Minibinder substitutions against a bacterial nuclear transport factor 2 family protein

The target was a bacterial protein of the nuclear transport factor 2 family, possibly a single domain. Its site comprised strands rich in aromatic residues and the neighbouring loops, contacted mainly by helices 2 and 3 of a 63-residue minibinder.

Target sequence: MKKLLLLQLIALLFIACGKQPQQRYFAESAEIETLKSGIKAYETGDWDKWKSHFADTAKIFVNSTKPLTPEKRLEGLKAMTSAMSKYGFNHEKEYIEMVLDKEDETWVYYWATHKGTFASNNKELTIPVHLAVQFVNGKIAEEHIYFDGTEMNAEFAAIVAEKAKAEDTTEVSED

Starting binder: MVDDISDEEIEALAEAFAQYKDMPDGMSLILRIFFDVYKKRGITDPKDQAELWRRVKDRSLDL

The predicted pose of the binder on its target:
Amino acid sequence: MKKLLLLQLIALLFIACGKQPQQRYFAESAEIETLKSGIKAYETGDWDKWKSHFADTAKIFVNSTKPLTPEKRLEGLKAMTSAMSKYGFNHEKEYIEMVLDKEDETWVYYWATHKGTFASNNKELTIPVHLAVQFVNGKIAEEHIYFDGTEMNAEFAAIVAEKAKAEDTTEVSED
Amino acid sequence: MVDDISDEEIEALAEAFAQYKDMPDGMSLILRIFFDVYKKRGITDPKDQAELWRRVKDRSLDL
């Protein structure tokens, strides 16, 4: 009885004296919700809402160390998605978390698989994607996107070539 | 999968993370490095990818 109470008191002191490390990993946060909102905006083609999540001076890196502005990134997204009949991420197998680094920078990391179906040939590509997103004052300051673009680039090039061939054939057929 | 990764590889990834995280474009280099490891090791589940990332990042804080 007295020994059990002492063990409980020691456990309580250990909890109190063993001050928990500052929480650095978060499954829920406002920044996580902002990234999810941006992903949903991308998936629905709501480009004004998509862009609204970025700071005016944001830098976006796509498979590259050379930054794009949000405006330039948006041009690329519109070009890519206009060739697709459907596109998006597999939300059943995704992972997202926020991390405060030791300099108190706020980063949200996202791992998921992207699916895109090309309208012209119905080919579907499934591509793993990793995002690392830095937030400052509730806005995206930096977004880093990495994926293997080999198949996407090859399919897009094939679609452009087939469109050029079809236009040439159509012009002849008009006559 | 993640448990099969040697302490030496975790250490090397942590050193790369620590070296590059403060560079202006360093996060993009880190993402490429991790993507290469995911591909080499067949780590395809997002939870496992996140677990490797977390282990490496935690180790990098000790460097």

All structures and binding changes here were computed, not measured. Each trial altered the binder and was compared with the parent sequence, the best design up to that point.

1. Arg54Tyr replaced a helix 3 arginine that packed on target Tyr25 and formed a salt bridge with Glu97. The variant was predicted to bind far worse. The tyrosine touched target Tyr25, Tyr95, Glu97 and Trp111, but the added packing apparently could not replace the charge pair.

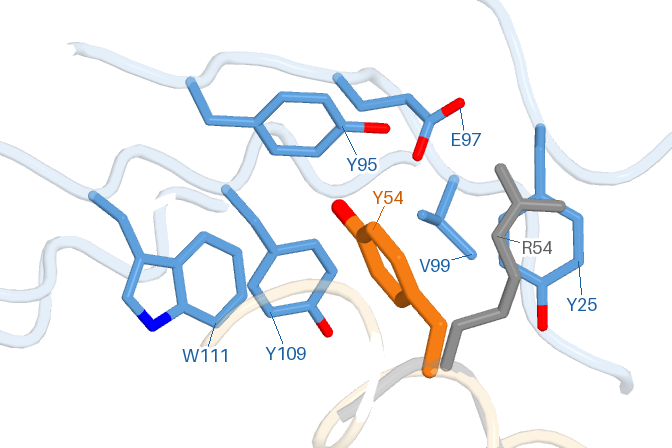
Arg54Tyr near target Tyr25, Tyr95, Glu97 and Trp111, with the old side chain gray, the new one orange and target residues blue. Dashes in these pictures mark polar contacts in a single prediction; some don't hold up in repeat predictions, and the text doesn't count them.

2. Pro24Lys + Asp25Ser + Phe35Arg + Pro46Val changed a proline without steady target contact and three residues that touched target Phe61/Thr65, Pro128/Tyr146/Phe147/Asp148 and Lys93/Glu94/Trp111, respectively. Predicted binding was far worse. Arg35 kept only target Tyr146, Ser25 lost Phe61, and binder Tyr38 and Asp58 lost hydrogen bonds. Losing the phenylalanine's broad packing may have mattered, but no substitution was isolated.

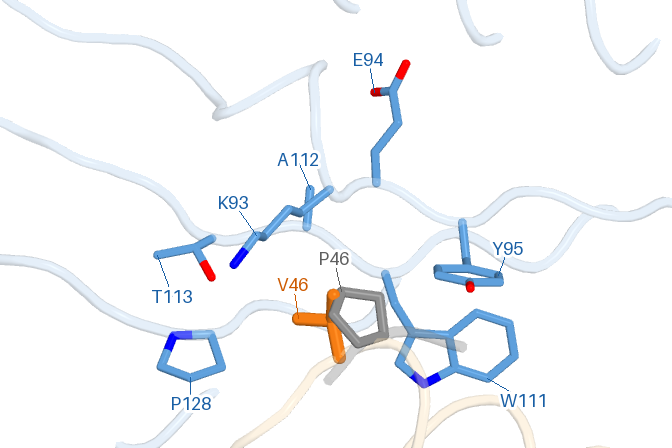
Pro46Val near target Lys93, Glu94, Trp111 and Ala112.

3. Arg32Ser + Ala50Arg + Trp53Val + Arg54Glu altered residues touching target Tyr146, Tyr95/Trp111, Tyr109/Trp111/His130 and Tyr25/Glu97, respectively. The combination was predicted to bind far worse and had no reliable placement. Crowding at position 50, lost aromatic packing at 53 and repulsion from target Glu97 were all possible causes.

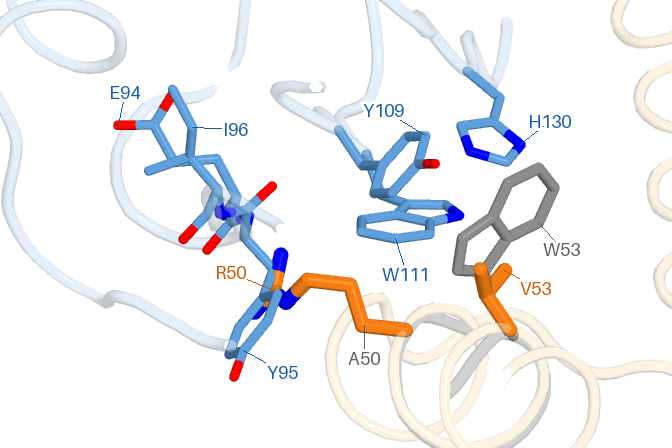
Ala50Arg and Trp53Val overlaid on the parent's pose, near target Tyr95, Tyr109, Trp111 and His130.

4. Ser28Asp + Phe35Val + Gln49Met + Asp58Pro replaced a serine hydrogen-bonded to target Ser64 and His144, the phenylalanine on Tyr146, a glutamine on Trp111 and an aspartate hydrogen-bonded to Tyr25. Binding was predicted to be far worse, and the binder's position became uncertain. Proline may have disrupted helix 3, though any of the four could have contributed.

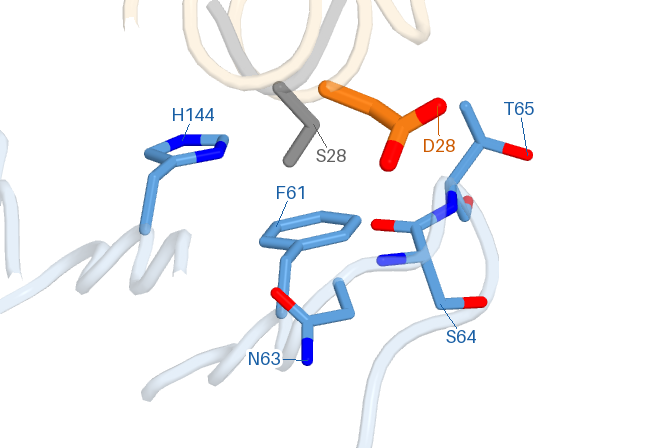
Ser28Asp overlaid on the parent's pose, near target Ser64, Thr65 and His144.

5. Ser28Thr + Leu31Ala + Pro46Ser + Arg54Leu changed the same serine, a leucine packed on target His130, Ala132, His144 and Tyr146, the proline on Trp111 and the arginine paired with Glu97. This set was predicted to bind far worse, with no dependable complex. It removed both nonpolar bulk and a salt bridge, so the cause remained unresolved.

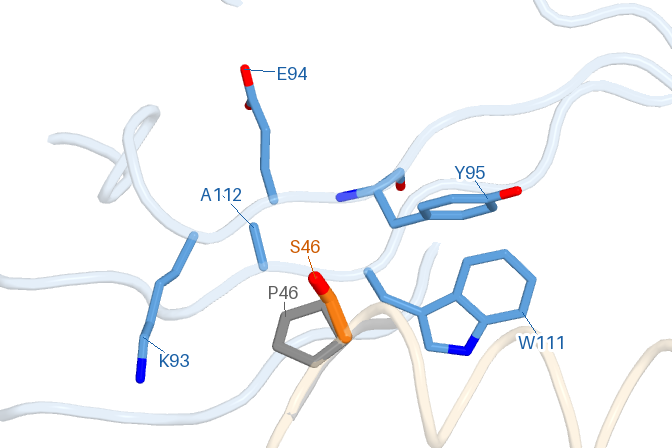
Pro46Ser overlaid on the parent's pose, near target Lys93, Glu94 and Trp111.

6. Leu29Phe enlarged a helix 2 residue that touched only target Thr65. The variant was predicted to bind worse. The ring still packed on that threonine, and the contacts did not explain the decline.

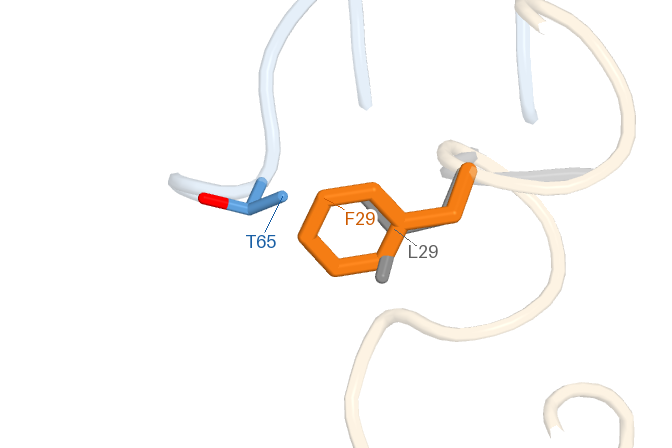
Leu29Phe beside target Thr65.

7. Ala50Gly removed a helix 3 methyl group packed on target Tyr95 and Trp111. The design was predicted to bind better and became the parent sequence. Glycine only grazed those rings, while binder Asp58 gained a backbone hydrogen bond to target Tyr25. Although glycine usually destabilizes helices, the extra room may have let this one settle more favorably.

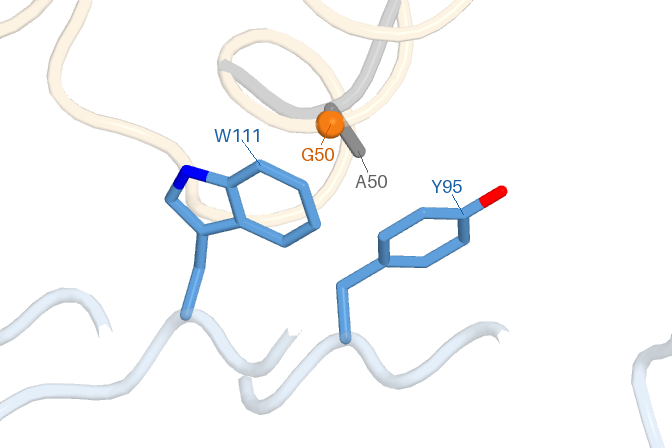
Ala50Gly beside target Tyr95 and Trp111.

8. Leu31Thr put a smaller, polar residue where leucine had packed on target His130, Ala132, His144 and Tyr146. Predicted binding became far worse. Threonine reached only Tyr146, binder Ser28 lost its backbone hydrogen bond to target His144, and binder Arg32 lost its packing. The leucine probably filled a patch that also seated its neighbours.

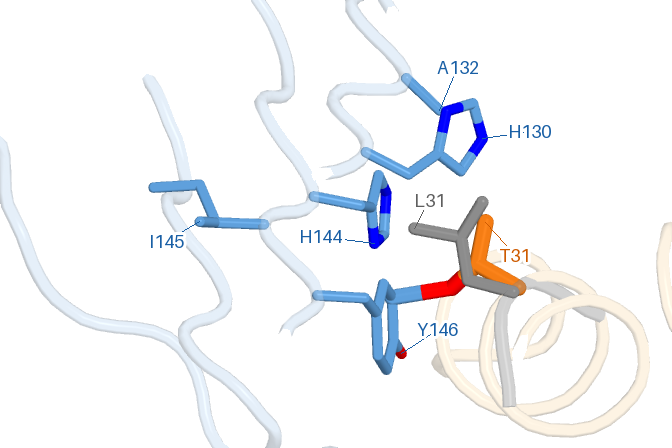
Leu31Thr near target His130, Ala132, His144 and Tyr146.

9. Ser28Asn replaced the helix 2 serine that hydrogen-bonded to target His144 and the backbone of Ser64. It was predicted to bind worse. Asparagine merely brushed target Asn63, Ser64 and Tyr146, and binder Asp58 lost its backbone hydrogen bond. The larger amide apparently could not reproduce the short hydroxyl's geometry.

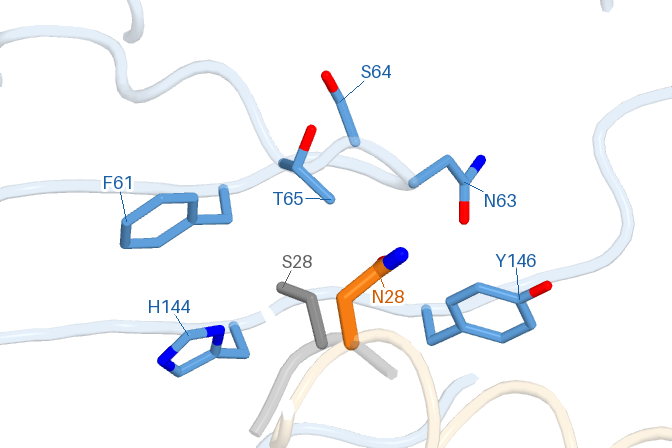
Ser28Asn near target Asn63, Ser64, His144 and Tyr146.

10. Tyr38Ser shortened a helix 2 residue hydrogen-bonded to target Trp111. The result was predicted to bind far worse. Serine made no lasting contact. Binder Phe34 and Phe35 took up packing on the tryptophan, but Ser28, Leu31 and Phe35 each lost a contact, suggesting that tyrosine's long reach had helped position the helix.

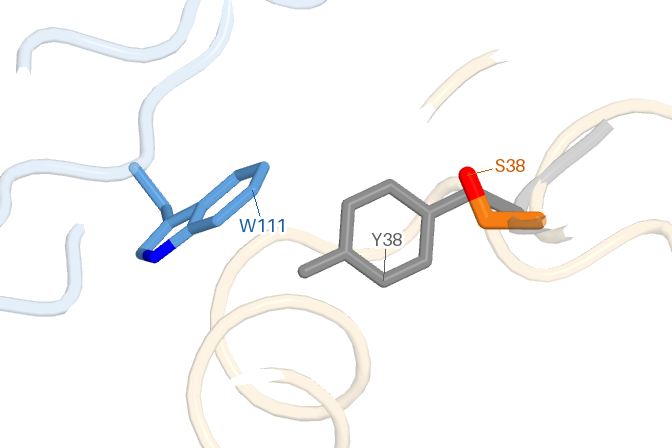
Tyr38Ser with target Trp111.

11. Leu61Lys added a charge at a helix 3 position packed on target Arg24, Asp101 and Lys102. Binding was predicted to be far worse. The new lysine packed on target Lys102 and made a backbone hydrogen bond to it, but lay close to Arg24. Repulsion in this basic neighbourhood probably outweighed the new bond.

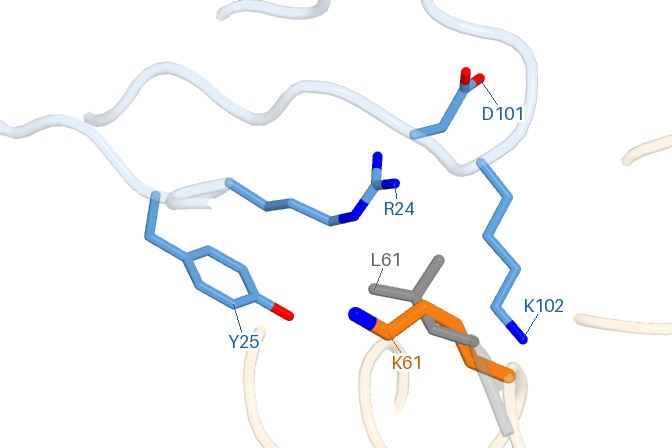
Leu61Lys near target Arg24, Asp101 and Lys102.

12. Lys57Gln neutralized a helix 3 residue that packed on target Val99. This variant was predicted to bind far better and became the parent sequence. Glutamine kept that packing and hydrogen-bonded to target Tyr109, while binder Lys21 gained contact with target Asp101. A neutral amide likely suited this partly nonpolar surface better than a charge with no salt-bridge partner.

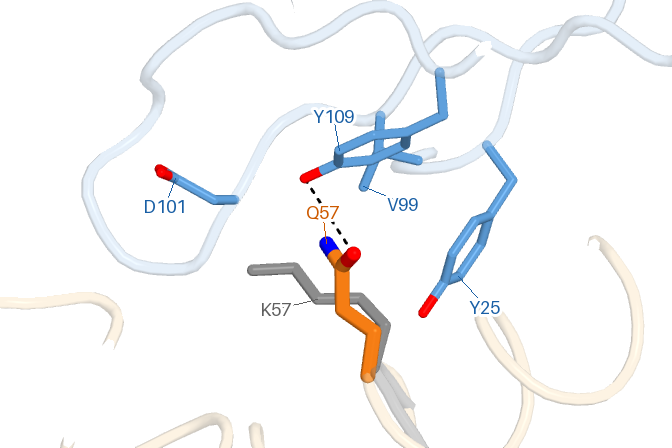
Lys57Gln near target Val99 and Tyr109.

13. Ala16Lys + Asp22Glu + Pro46Asn + Trp53Phe changed an alanine without steady contact, an aspartate near target Glu103, the proline on Lys93/Glu94/Trp111 and the tryptophan on Tyr109/Trp111. Predicted to bind better, the combination became the parent sequence. Asn46 hydrogen-bonded to the backbone of target Lys93 and stayed on Trp111, Phe53 retained both aromatic partners, and Lys16 and Glu22 made no steady contact. Binder Asp25 left target Thr65 and approached like-charged Glu142. The new bond or relief from Glu103 may have helped, but neither was tested alone.

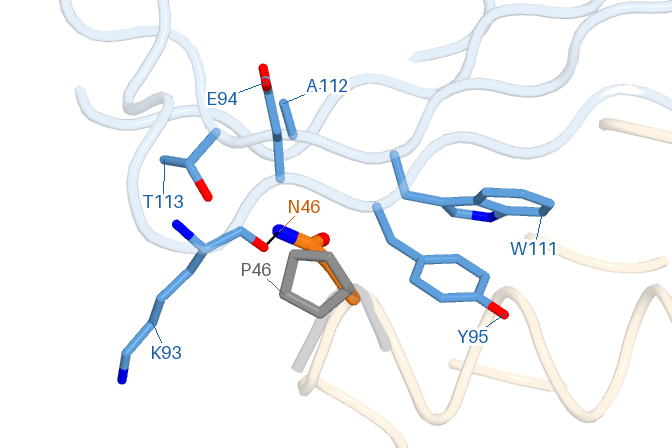
Pro46Asn near target Lys93, Glu94 and Trp111.

14. Leu29Tyr replaced the leucine resting on target Thr65. Predicted binding was about the same, and the parent sequence stayed. Tyrosine made no persistent contact, suggesting that this packing contributed little. Why phenylalanine had fared worse in an earlier parent was unclear.

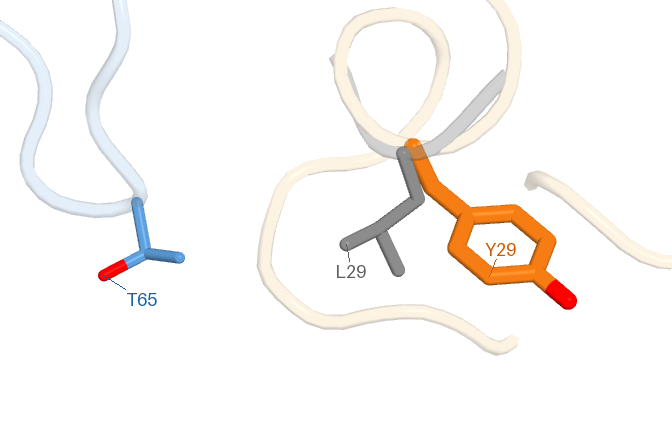
Leu29Tyr with target Thr65.

15. Arg32Ala trimmed a helix 2 arginine packed on target Tyr146. The variant was predicted to bind about as well and was not carried forward. Alanine still touched the ring, so the long, charged end seemed dispensable.

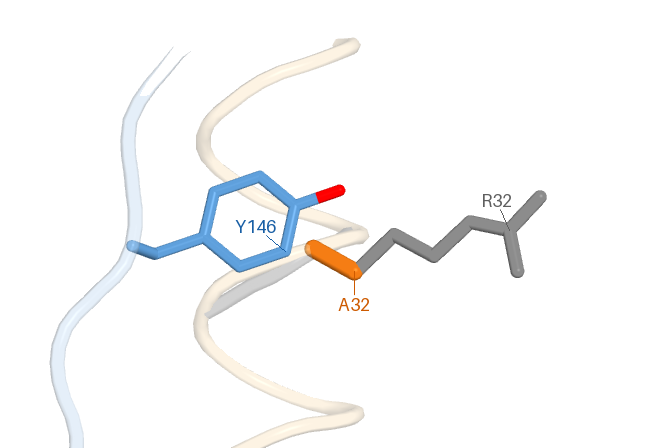
Arg32Ala beside target Tyr146.

16. Met27Ile + Leu31Phe + Phe53Leu + Arg54Asn altered residues on target Trp107/Tyr109/Ala132/His144, Ala132/His144/Tyr146, Tyr109/Trp111 and Tyr25/Glu97, respectively. Far worse binding was predicted, without a trustworthy placement. Reshaped nonpolar packing and the missing salt bridge were plausible but inseparable causes.

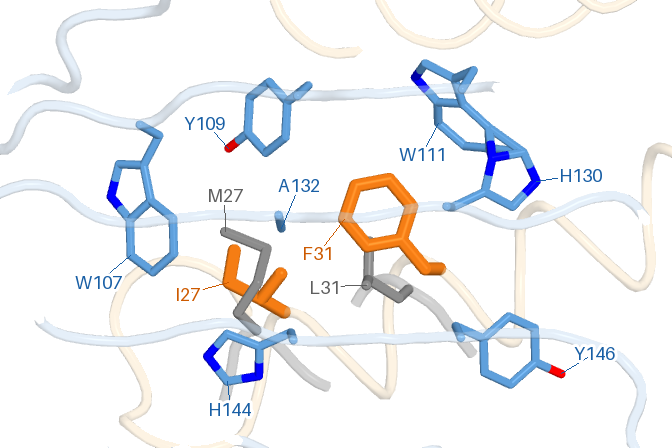
Leu31Phe and Met27Ile overlaid on the parent's pose, near target Trp107, Tyr109, Ala132, His144 and Tyr146.

The best design came from trial 13 and carried Ala16Lys + Asp22Glu + Pro46Asn + Ala50Gly + Trp53Phe + Lys57Gln. It was predicted to bind far better than the start, with a confidently modelled interface.

Final binder: MVDDISDEEIEALAEKFAQYKEMPDGMSLILRIFFDVYKKRGITDNKDQGELFRRVQDRSLDL

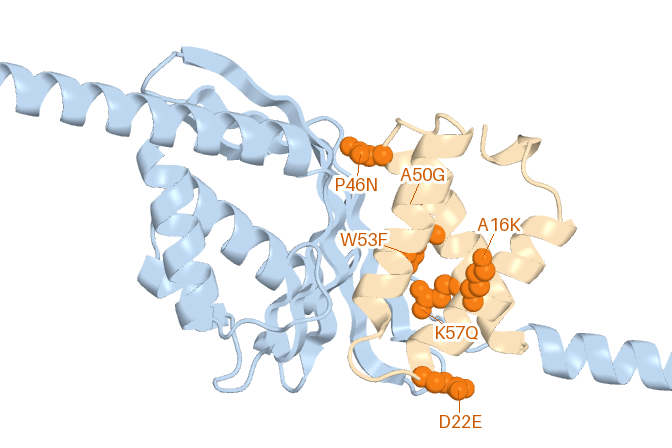
The final complex, with the target pale blue, the binder pale orange and side chains differing from the start as orange spheres.

On binder helix 2, the predictions favored small, hydrogen-bonding Ser28 at target Ser64 and His144, nonpolar Leu31 across Ala132, His144 and Tyr146, and Tyr38 reaching Trp111. Binder Met27 and Phe35 added packing, though neither was changed alone. Position 32 tolerated alanine, and position 29 gained nothing from a ring.

On helix 3, they favored glycine at 50 beside target Tyr95 and Trp111, arginine at 54 for Glu97, neutral glutamine at 57 for Tyr109, and leucine at 61 against Lys102. Binder Asn46 and aromatic Phe53 were supported only as part of a group. The changes to avoid were enlarging Ser28, shrinking Leu31 or Tyr38, giving up the Arg54 salt bridge, and placing lysine at 57 or 61.